# Side-chain swaps in a minibinder against an IraD/Gp25-like protein

The target is an IraD/Gp25-like domain-containing protein from Oscillospiraceae.

Target sequence: MELKLRSGDYVPDGVGGLLRVEGREALLQRALFRLTARRGVFPFLPELGSRLWQLGKVPPAQRQAAAAQYAAEALEGEALAVESAELGPGAEGAMALTVNCVWQGEPLPVTVEIV

Starting binder sequence: GKSLGERLLEKAESSDDLIDKLLYDMYVIMKEGQLDDKELEFARFYGIAYIRSKYGDSEEAKRKVKEFEDTLEEILRTVAEENQ

Co-folded model of the target and the binder:
């Protein structure tokens, strides 16, 4: 299974906005990597990444709960609160996972495609 | 002298910095052919984002990003030579 990056863009709107964009962008990039990297393949960083790449082996009836569990696991240790995760259809038989996070009181939805 | 892999391992073992551990781990995974081009780009973005988060918008952050990217280029070159 191959994961793809589908984060939304954020544009600067001023000095304060630029600072938020850099902090938000950096967190988005870390979150997207943690969700897409395969947990366990980094010898010195065994907890980096997610089990989302194994989702195809989970029975369909249990995939929604497993996806939410794996997403929360992958983002453990980041300065964000995971409020929910929803698994839905993606392109051409793929699945799409939207993880609804909050960072510094602001929504930070992150969407990854699970192929 | 010591190989790139030996230098990276020593740094990863002696350092508490995630970047030093990430660089060694990327070297190992790439040497074993377990990272495609997209996964490599994601790991590069992760490393850069981590540095910026830790060191802010600073000259130290810029220097560390350059060092990180220079080391990645050395890894790519070395892995290509070792896998010839």
């Amino acid at each position: 299974m191959e994961l793809k990056l589908r984060s939304g863009d954020y544009v600067p709107d001023g000095v304060g906005g630029l600072l938020r964009v850099e902090g938000r962008e950096a967190l988005l990039q870390r979150a997207l990597f943690r969700l897409t990297a395969r947990r366990g393949v980094f010898p010195f960083l065994p907890e980096l990444g997610s089990r989302l790449w194994q989702l195809g082996k989970v029975p369909p009836a249990q995939r929604q709960a497993a996806a939410a569990q794996y997403a929360a696991e992958a983002l453990e240790g980041e300065a964000l609160a995971v409020e929910s995760a929803e698994l839905g259809p993606g392109a051409e038989g793929a699945m799409a996972l939207t993880v609804n996070c909050v960072w510094q009181g602001e929504p930070l939805p992150v969407t990854v495609e699970i192929v | 002298g010591k190989s790139l892999g030996e230098r990276l391992l020593e740094k990863a073992e002696s350092s508490d910095d995630l970047i030093d551990k990430l660089l060694y781990d990327m070297y190992v995974i790439m040497k074993e052919g377990q990272l495609d081009d997209k996964e490599l780009e994601f790991a590069r973005f992760y490393g850069i984002a981590y540095i910026r988060s830790k060191y802010g918008d600073s000259e130290e952050a810029k220097r560390k990003v350059k060092e990180f990217e220079d080391t990645l280029e050395e890894i790519l070159r070395t892995v290509a030579e070792e896998n010839q």

Every structure and outcome here comes from computation rather than measurement.

## 1. Y24W and D25F

On binder helix 2, Tyr24 rests against target Phe44. Its neighbour Asp25 contacts target Phe42, Pro43 and Phe44, and hydrogen-bonds to the backbone of Phe44 and Leu45. Is the mutant with Y24W and D25F going to bind worse than the starting design, our first incumbent?

Prediction: Yes, it is expected to bind worse.

No reliable bound arrangement emerges. Phenylalanine cannot make the aspartate's hydrogen bonds, a plausible cause, although either swap could contribute.

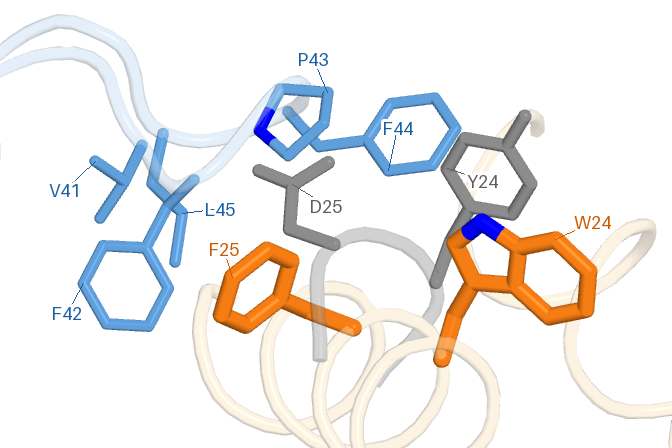
Y24W and D25F, with old side chains in gray, new ones in orange and target residues Val41 to Leu45 in blue. Only one of the repeated predictions is pictured each time, with dashes for its possible hydrogen bonds; the text goes by what most predictions agree on, which may be fewer bonds.

## 2. D25F

Now only binder Asp25, the hydrogen-bond partner of that target loop, changes. What does D25F alone do to complex formation?

Prediction: Complex formation is predicted to be disfavoured.

The binder again has no convincing placement, so this swap is enough to do harm. Backbone NH groups need acceptors when shielded from water, and a hydrophobic ring probably cannot compensate for leaving them unpaired.

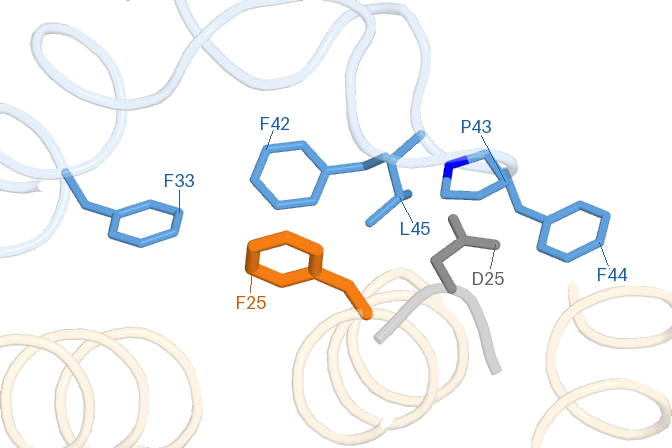
D25F beside target Phe33 and residues Phe42 to Leu45.

## 3. D25Q

D25Q gives the binder a longer, neutral amide where Asp25 meets the backbone of target Phe44 and Leu45. Relative to the incumbent, would it be expected to raise or lower binding?

Prediction: Lower it, most likely.

The modelled complex is uncertain. Polarity alone appears insufficient: glutamine can form hydrogen bonds, but differs from aspartate in both charge and reach.

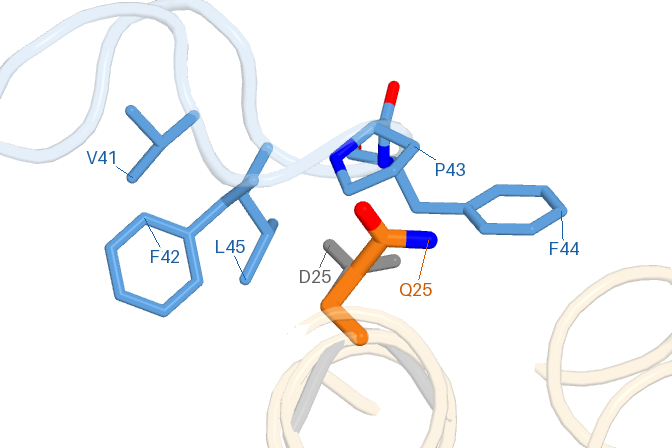
D25Q laid onto the incumbent's pose, beside target Val41 to Leu45.

## 4. D25E

D25E keeps the carboxylate that binder Asp25 offers the target backbone and adds one methylene. Does this mutant show enhanced affinity over the incumbent?

Prediction: No, predicted affinity is diminished.

Even with the charge preserved, no dependable pose results. Length therefore seems to matter, perhaps because only the shorter side chain positions its oxygens properly while the helix lies close to the loop.

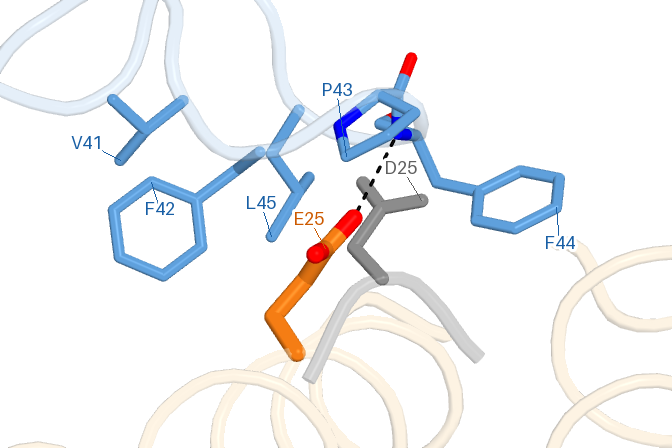
D25E next to target Val41 to Leu45.

## 5. A12L

Ala12, on binder helix 1, sits against target Phe44. How would you characterise the effect on binding of A12L, which supplies a larger hydrophobic group?

Prediction: Unfavourable; modelled binding suffers.

The mutant cannot be placed with confidence. Alanine's small methyl group may leave just enough room for the target's ring, room that leucine would take away.

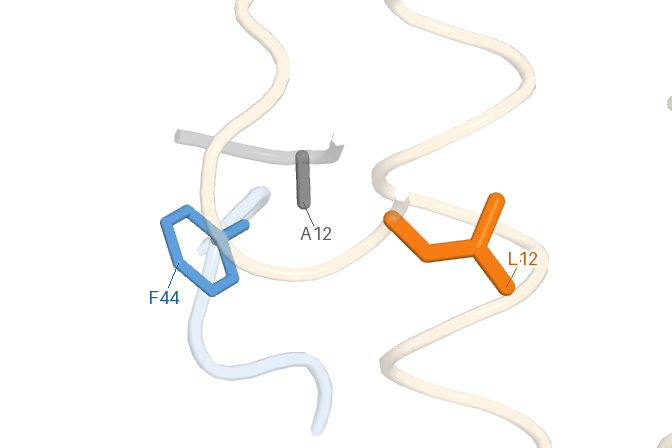
A12L superimposed on the incumbent's pose, with target Phe44.

## 6. Y46W and A49Q

On binder helix 3, Tyr46 lies against target Arg30, Phe33 and Leu48, while Ala49 meets target Ala26. What is your call on Y46W with A49Q: keep, cut or indifferent?

Prediction: Cut; computed binding worsens.

There is no trustworthy complex to inspect. Both swaps add bulk against the target helix, so crowding is plausible, but we cannot assign it to either one.

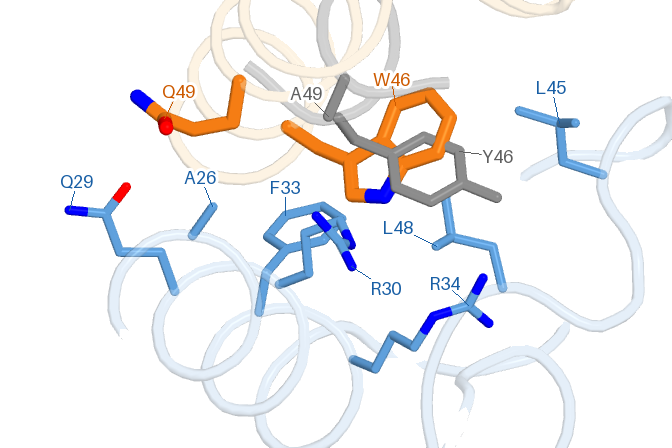
Y46W and A49Q among target residues including Ala26, Arg30, Phe33 and Leu48.

## 7. K21R and D57N

Binder Lys21, on helix 2, leans on target Phe44 and Leu45, and binder Asp57, in a loop, lies near the likewise negative target Glu22. Is the mutant with K21R and D57N going to bind worse?

Prediction: No, it is expected to bind about equally, and the incumbent stays.

Arg21 keeps the same partners, and Asn57 only grazes Glu22. Arginine shares lysine's charge and long aliphatic stem, which may explain the tolerance. Removing the possible repulsion brings no evident benefit in this pair.

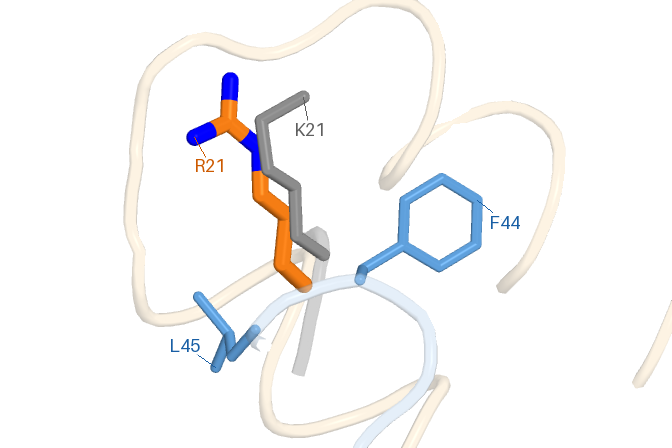
K21R against target Phe44 and Leu45.

## 8. D36I

Asp36, in a binder loop, is close to another negative charge, target Glu2. What outcome do you predict for complex formation with D36I?

Prediction: Complex formation is predicted to be essentially unaffected, so the swap is not kept.

Ile36 finds no lasting partner on the target. The original repulsion is probably weak, as it often is where water screens the charges.

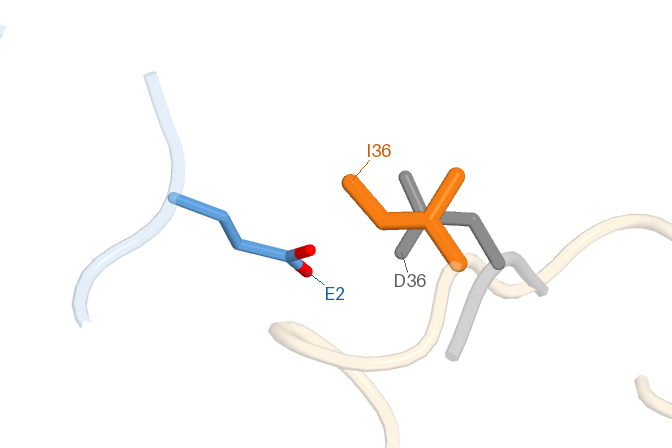
D36I with target Glu2.

## 9. Y24M

Y24M replaces the binder's aromatic contact with target Phe44 by a flexible, sulfur-containing chain. Would it be expected to raise or lower binding relative to the incumbent?

Prediction: Neither; it would likely leave binding about the same.

The binder shifts, yet Met24 still meets Phe44. An aromatic ring appears optional here, and with nothing gained the incumbent stands.

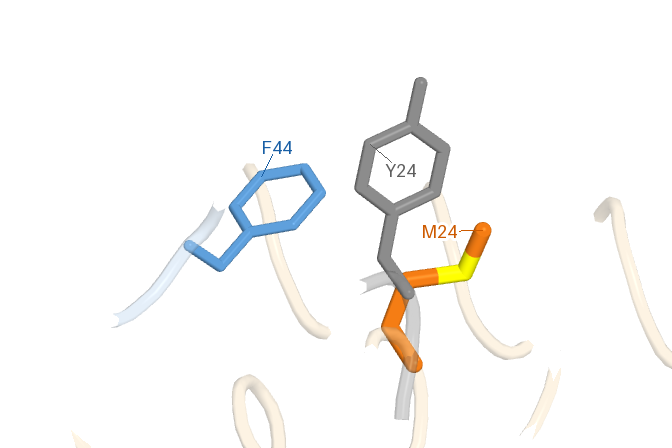
Y24M beside target Phe44.

## 10. Y24R

Y24R puts a positive charge where binder Tyr24 touches target Phe44. Does this mutant show enhanced affinity?

Prediction: No, computed affinity is comparable, and Tyr24 stays.

Arg24 also lies against Phe44. Tyrosine, methionine and arginine can all offer a ring some nonpolar surface, which may be all this position needs. Compare that latitude with the strictness of binder position 25 next door.

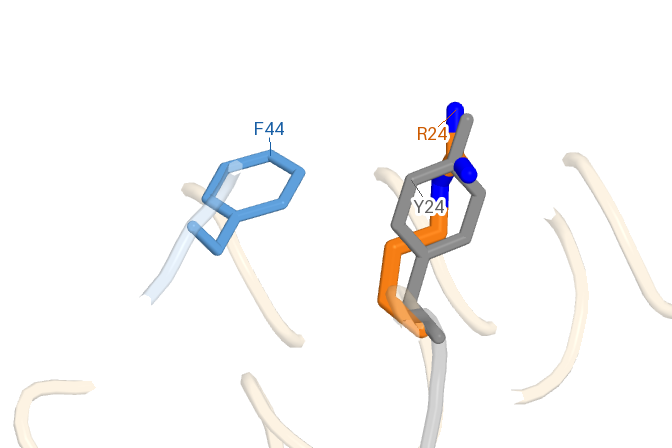
Y24R beside target Phe44.

## 11. F42L

The binder has its own Phe42, on helix 3, in contact with target Leu5 and Phe33. How would you characterise the effect of trimming it with F42L?

Prediction: Favourable; modelled binding improves, and this mutant becomes the incumbent.

Leu42 only brushes target Phe33 and Thr36, but the binder repositions and its Phe45 now rests on target Gln29. The benefit may come from how the whole helix settles, since leucine's own contacts do not explain it.

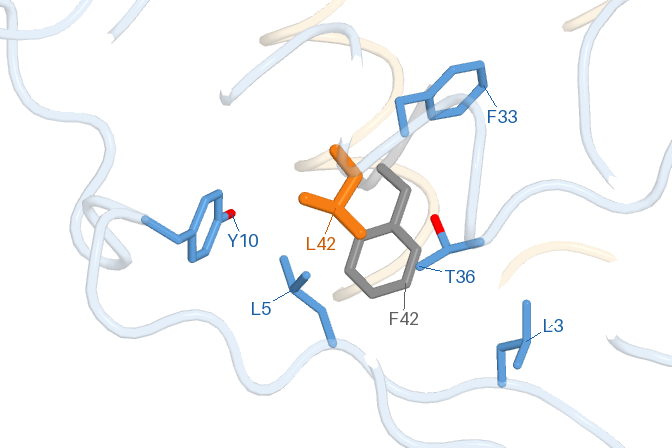
F42L among target Leu3, Leu5, Tyr10, Phe33 and Thr36.

## 12. Y46G

Y46G removes the binder side chain that spans target Arg30, Phe33 and Leu48. Keep, cut or indifferent?

Prediction: Cut; binding is predicted to worsen.

No well-defined complex remains. Glycine gives up the ring's packing and also tends to destabilise helices, so the cost may be twofold.

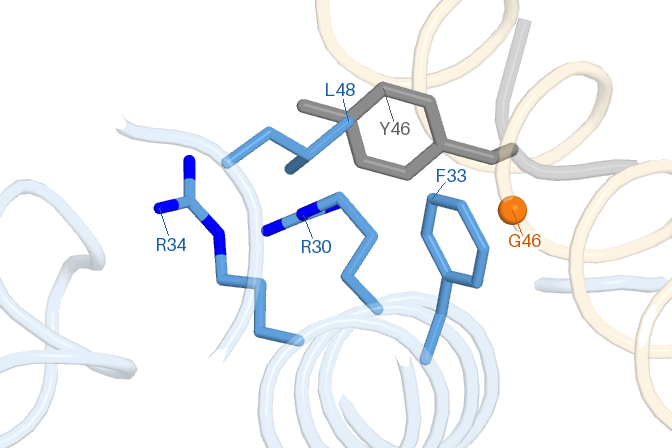
Y46G facing target Arg30, Phe33, Arg34 and Leu48.

## 13. D25K and K38M

Binder Asp25 holds the backbone of target Phe44 and Leu45, whereas binder Lys38, on helix 3, has no consistent target contact. Is the mutant with D25K and K38M going to bind worse?

Prediction: Yes, it is expected to bind far worse.

Its placement is unreliable. D25K is the likelier culprit, since lysine's long, positive side chain cannot accept hydrogen bonds, although K38M is not tested separately.

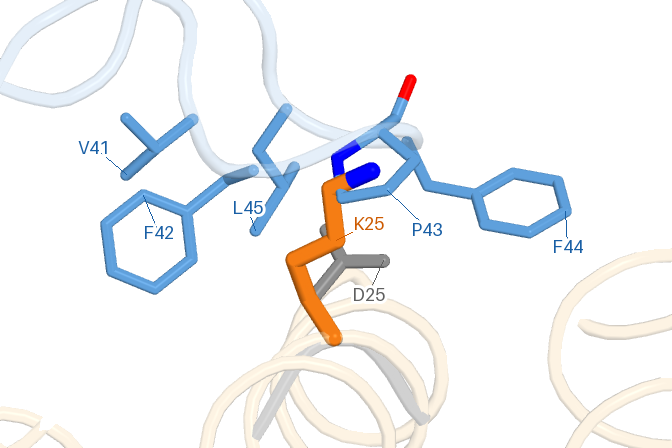
D25K laid onto the incumbent's pose, near target Val41 to Leu45.

## 14. L42M

The incumbent's Leu42 makes only glancing contact with target Phe33 and Thr36. What does L42M, an exchange for an unbranched chain, do to complex formation?

Prediction: Complex formation is predicted to be favoured, giving a new incumbent.

The pose moves again. Met42 nestles against target Leu5 and Phe33, while binder Phe45 loses its packing on target Gln29. Methionine's flexibility may let it reach the original phenylalanine's partners without the constraints of a rigid ring.

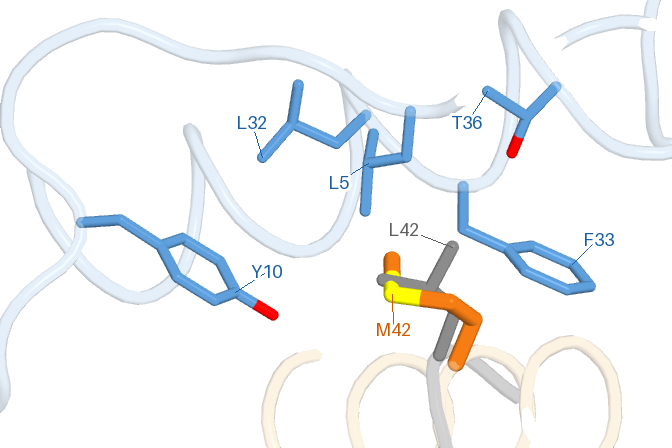
L42M among target Leu5, Tyr10, Leu32, Phe33 and Thr36.

## 15. D25E and Y46W

D25E lengthens the binder's link to the target loop backbone, and Y46W enlarges its ring against target Arg30, Phe33 and Leu48. Would the pair be expected to raise or lower binding?

Prediction: Lower it, most likely, and by a wide margin.

No credible pose is found, although each swap stays within its chemical class. D25E is unfavourable alone in the starting design; tryptophan's share remains unknown.

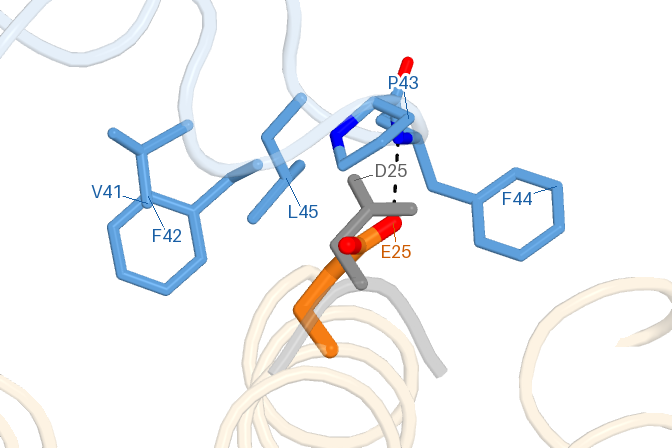
D25E alongside target Val41 to Leu45.

## 16. K21E and D57G

Binder Lys21 lies across target Phe44 and Leu45, and binder Asp57 now scarcely reaches target Glu22. Does K21E with D57G enhance affinity over the incumbent?

Prediction: No, predicted affinity is greatly diminished.

In a shifted pose, Glu21 retains both partners and Gly57 has no steady one, so the contacts do not explain the drop. Charge reversal or a looser binder loop could each be responsible.

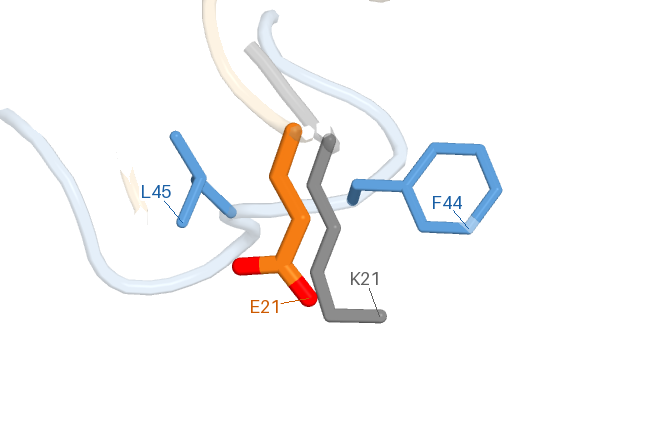
K21E against target Phe44 and Leu45.

## 17. F45A and Y46D

Binder Phe45 just skims target Gln29, while binder Tyr46 covers target Arg30, Phe33 and Leu48. How would you characterise F45A together with Y46D?

Prediction: Strongly unfavourable; computed binding suffers badly.

The bound arrangement becomes uncertain. Aspartate could in principle pair with Arg30, but it cannot cover Phe33 and Leu48 as a ring does. That loss probably matters, though two rings disappear at once.

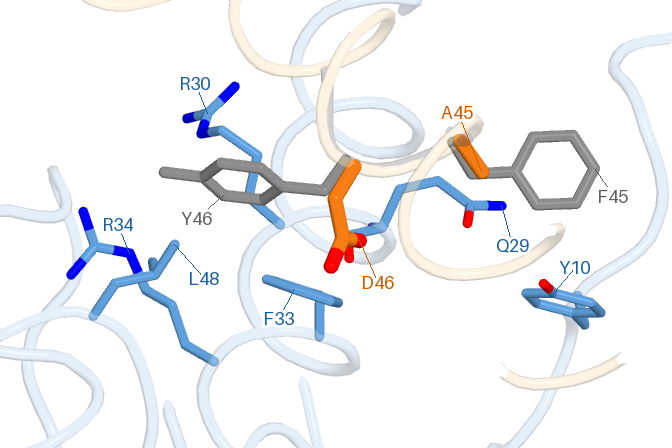
F45A and Y46D overlaid on the incumbent's pose, with target residues including Gln29, Arg30, Phe33 and Leu48.

## 18. F45N and Y46F

F45N puts an amide at the binder's light contact with target Gln29, and Y46F takes the hydroxyl off the ring facing target Arg30, Phe33 and Leu48. Keep, cut or indifferent?

Prediction: Keep; predicted binding improves, and both swaps join the incumbent.

The pose adjusts. Phe46 retains the tyrosine's partners and adds target Arg34, while Asn45 touches Gln29 only lightly. A ring without the hydroxyl may sit better among nonpolar groups and arginine stems, but neither swap can be credited alone.

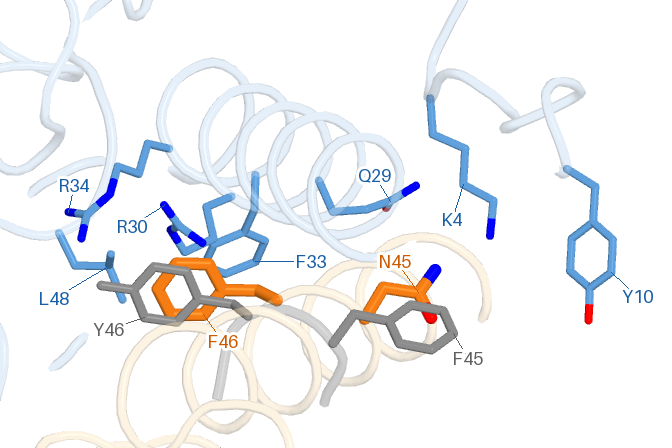
F45N and Y46F with target residues including Gln29, Arg30, Phe33, Arg34 and Leu48.

## 19. I29L and M42L

Ile29, on binder helix 2, contacts target Val41 and Phe42. In the current pose, binder Met42 meets target Leu32, Phe33 and Thr36. Is the mutant with I29L and M42L going to bind worse?

Prediction: No, it is expected to bind better, and both swaps are kept.

Leu29 contacts only target Phe42, and Leu42 only target Leu32. Elsewhere, target Arg38 gains a backbone hydrogen bond with binder Gln34 and a salt bridge with binder Glu39. These polar contacts may account for the gain. Methionine outranks leucine at position 42 in mutant 14, so either that preference depends on context or I29L outweighs it.

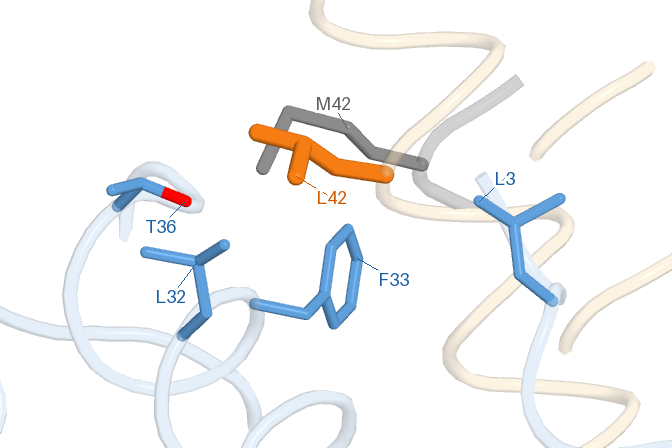
M42L among target Leu3, Leu32, Phe33 and Thr36.

## The best-ranked design

Mutant 19 ranks highest, with a confidently modelled interface and far better predicted binding than the start. Its net swaps are I29L, F42L, F45N and Y46F.

Final binder sequence: GKSLGERLLEKAESSDDLIDKLLYDMYVLMKEGQLDDKELELARNFGIAYIRSKYGDSEEAKRKVKEFEDTLEEILRTVAEENQ

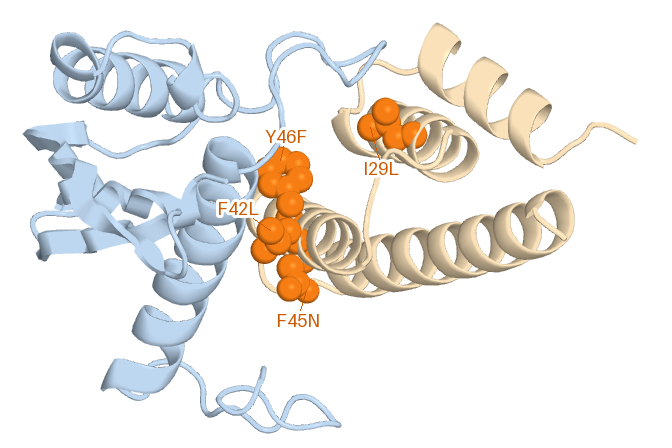
The final complex, with the target in pale blue, the binder in pale orange and side chains that differ from the start as orange spheres.

## What does this target want from a binder?

At the target loop from Phe42 to Leu45, the predictions favour a short carboxylate surrounded by nonpolar packing. Binder Asp25 hydrogen-bonds to the loop's backbone, and every replacement tried ranks lower, even glutamate. Binder Leu9, Ala12, Glu13, Lys21 and Tyr24 surround target Phe44, while binder Leu18, Leu22 and Leu29 together cover target Phe42 and Leu45. Binder position 12 appears best left small, whereas 24 accepts varied long side chains. Lysine or arginine suits position 21; glutamate there is suspect, though tested only in a pair.

At the target helix, the predictions favour a six-membered aromatic ring at binder position 46, with phenylalanine meeting target Arg30, Phe33, Arg34 and nearby Leu48 in the best design. Binder Ala43 and Ala49 flank it, and binder Asn45 hydrogen-bonds to target Gln29 in the final model. Binder position 42 does better with leucine or methionine than with phenylalanine, and binder Gln34 and Glu39 provide polar partners for target Arg38.

The predictions argue against replacing binder Asp25, putting a bulky leucine at 12 or stripping the ring from 46. Tryptophan at 46 also deserves caution, since it appears only in pairs that rank lower.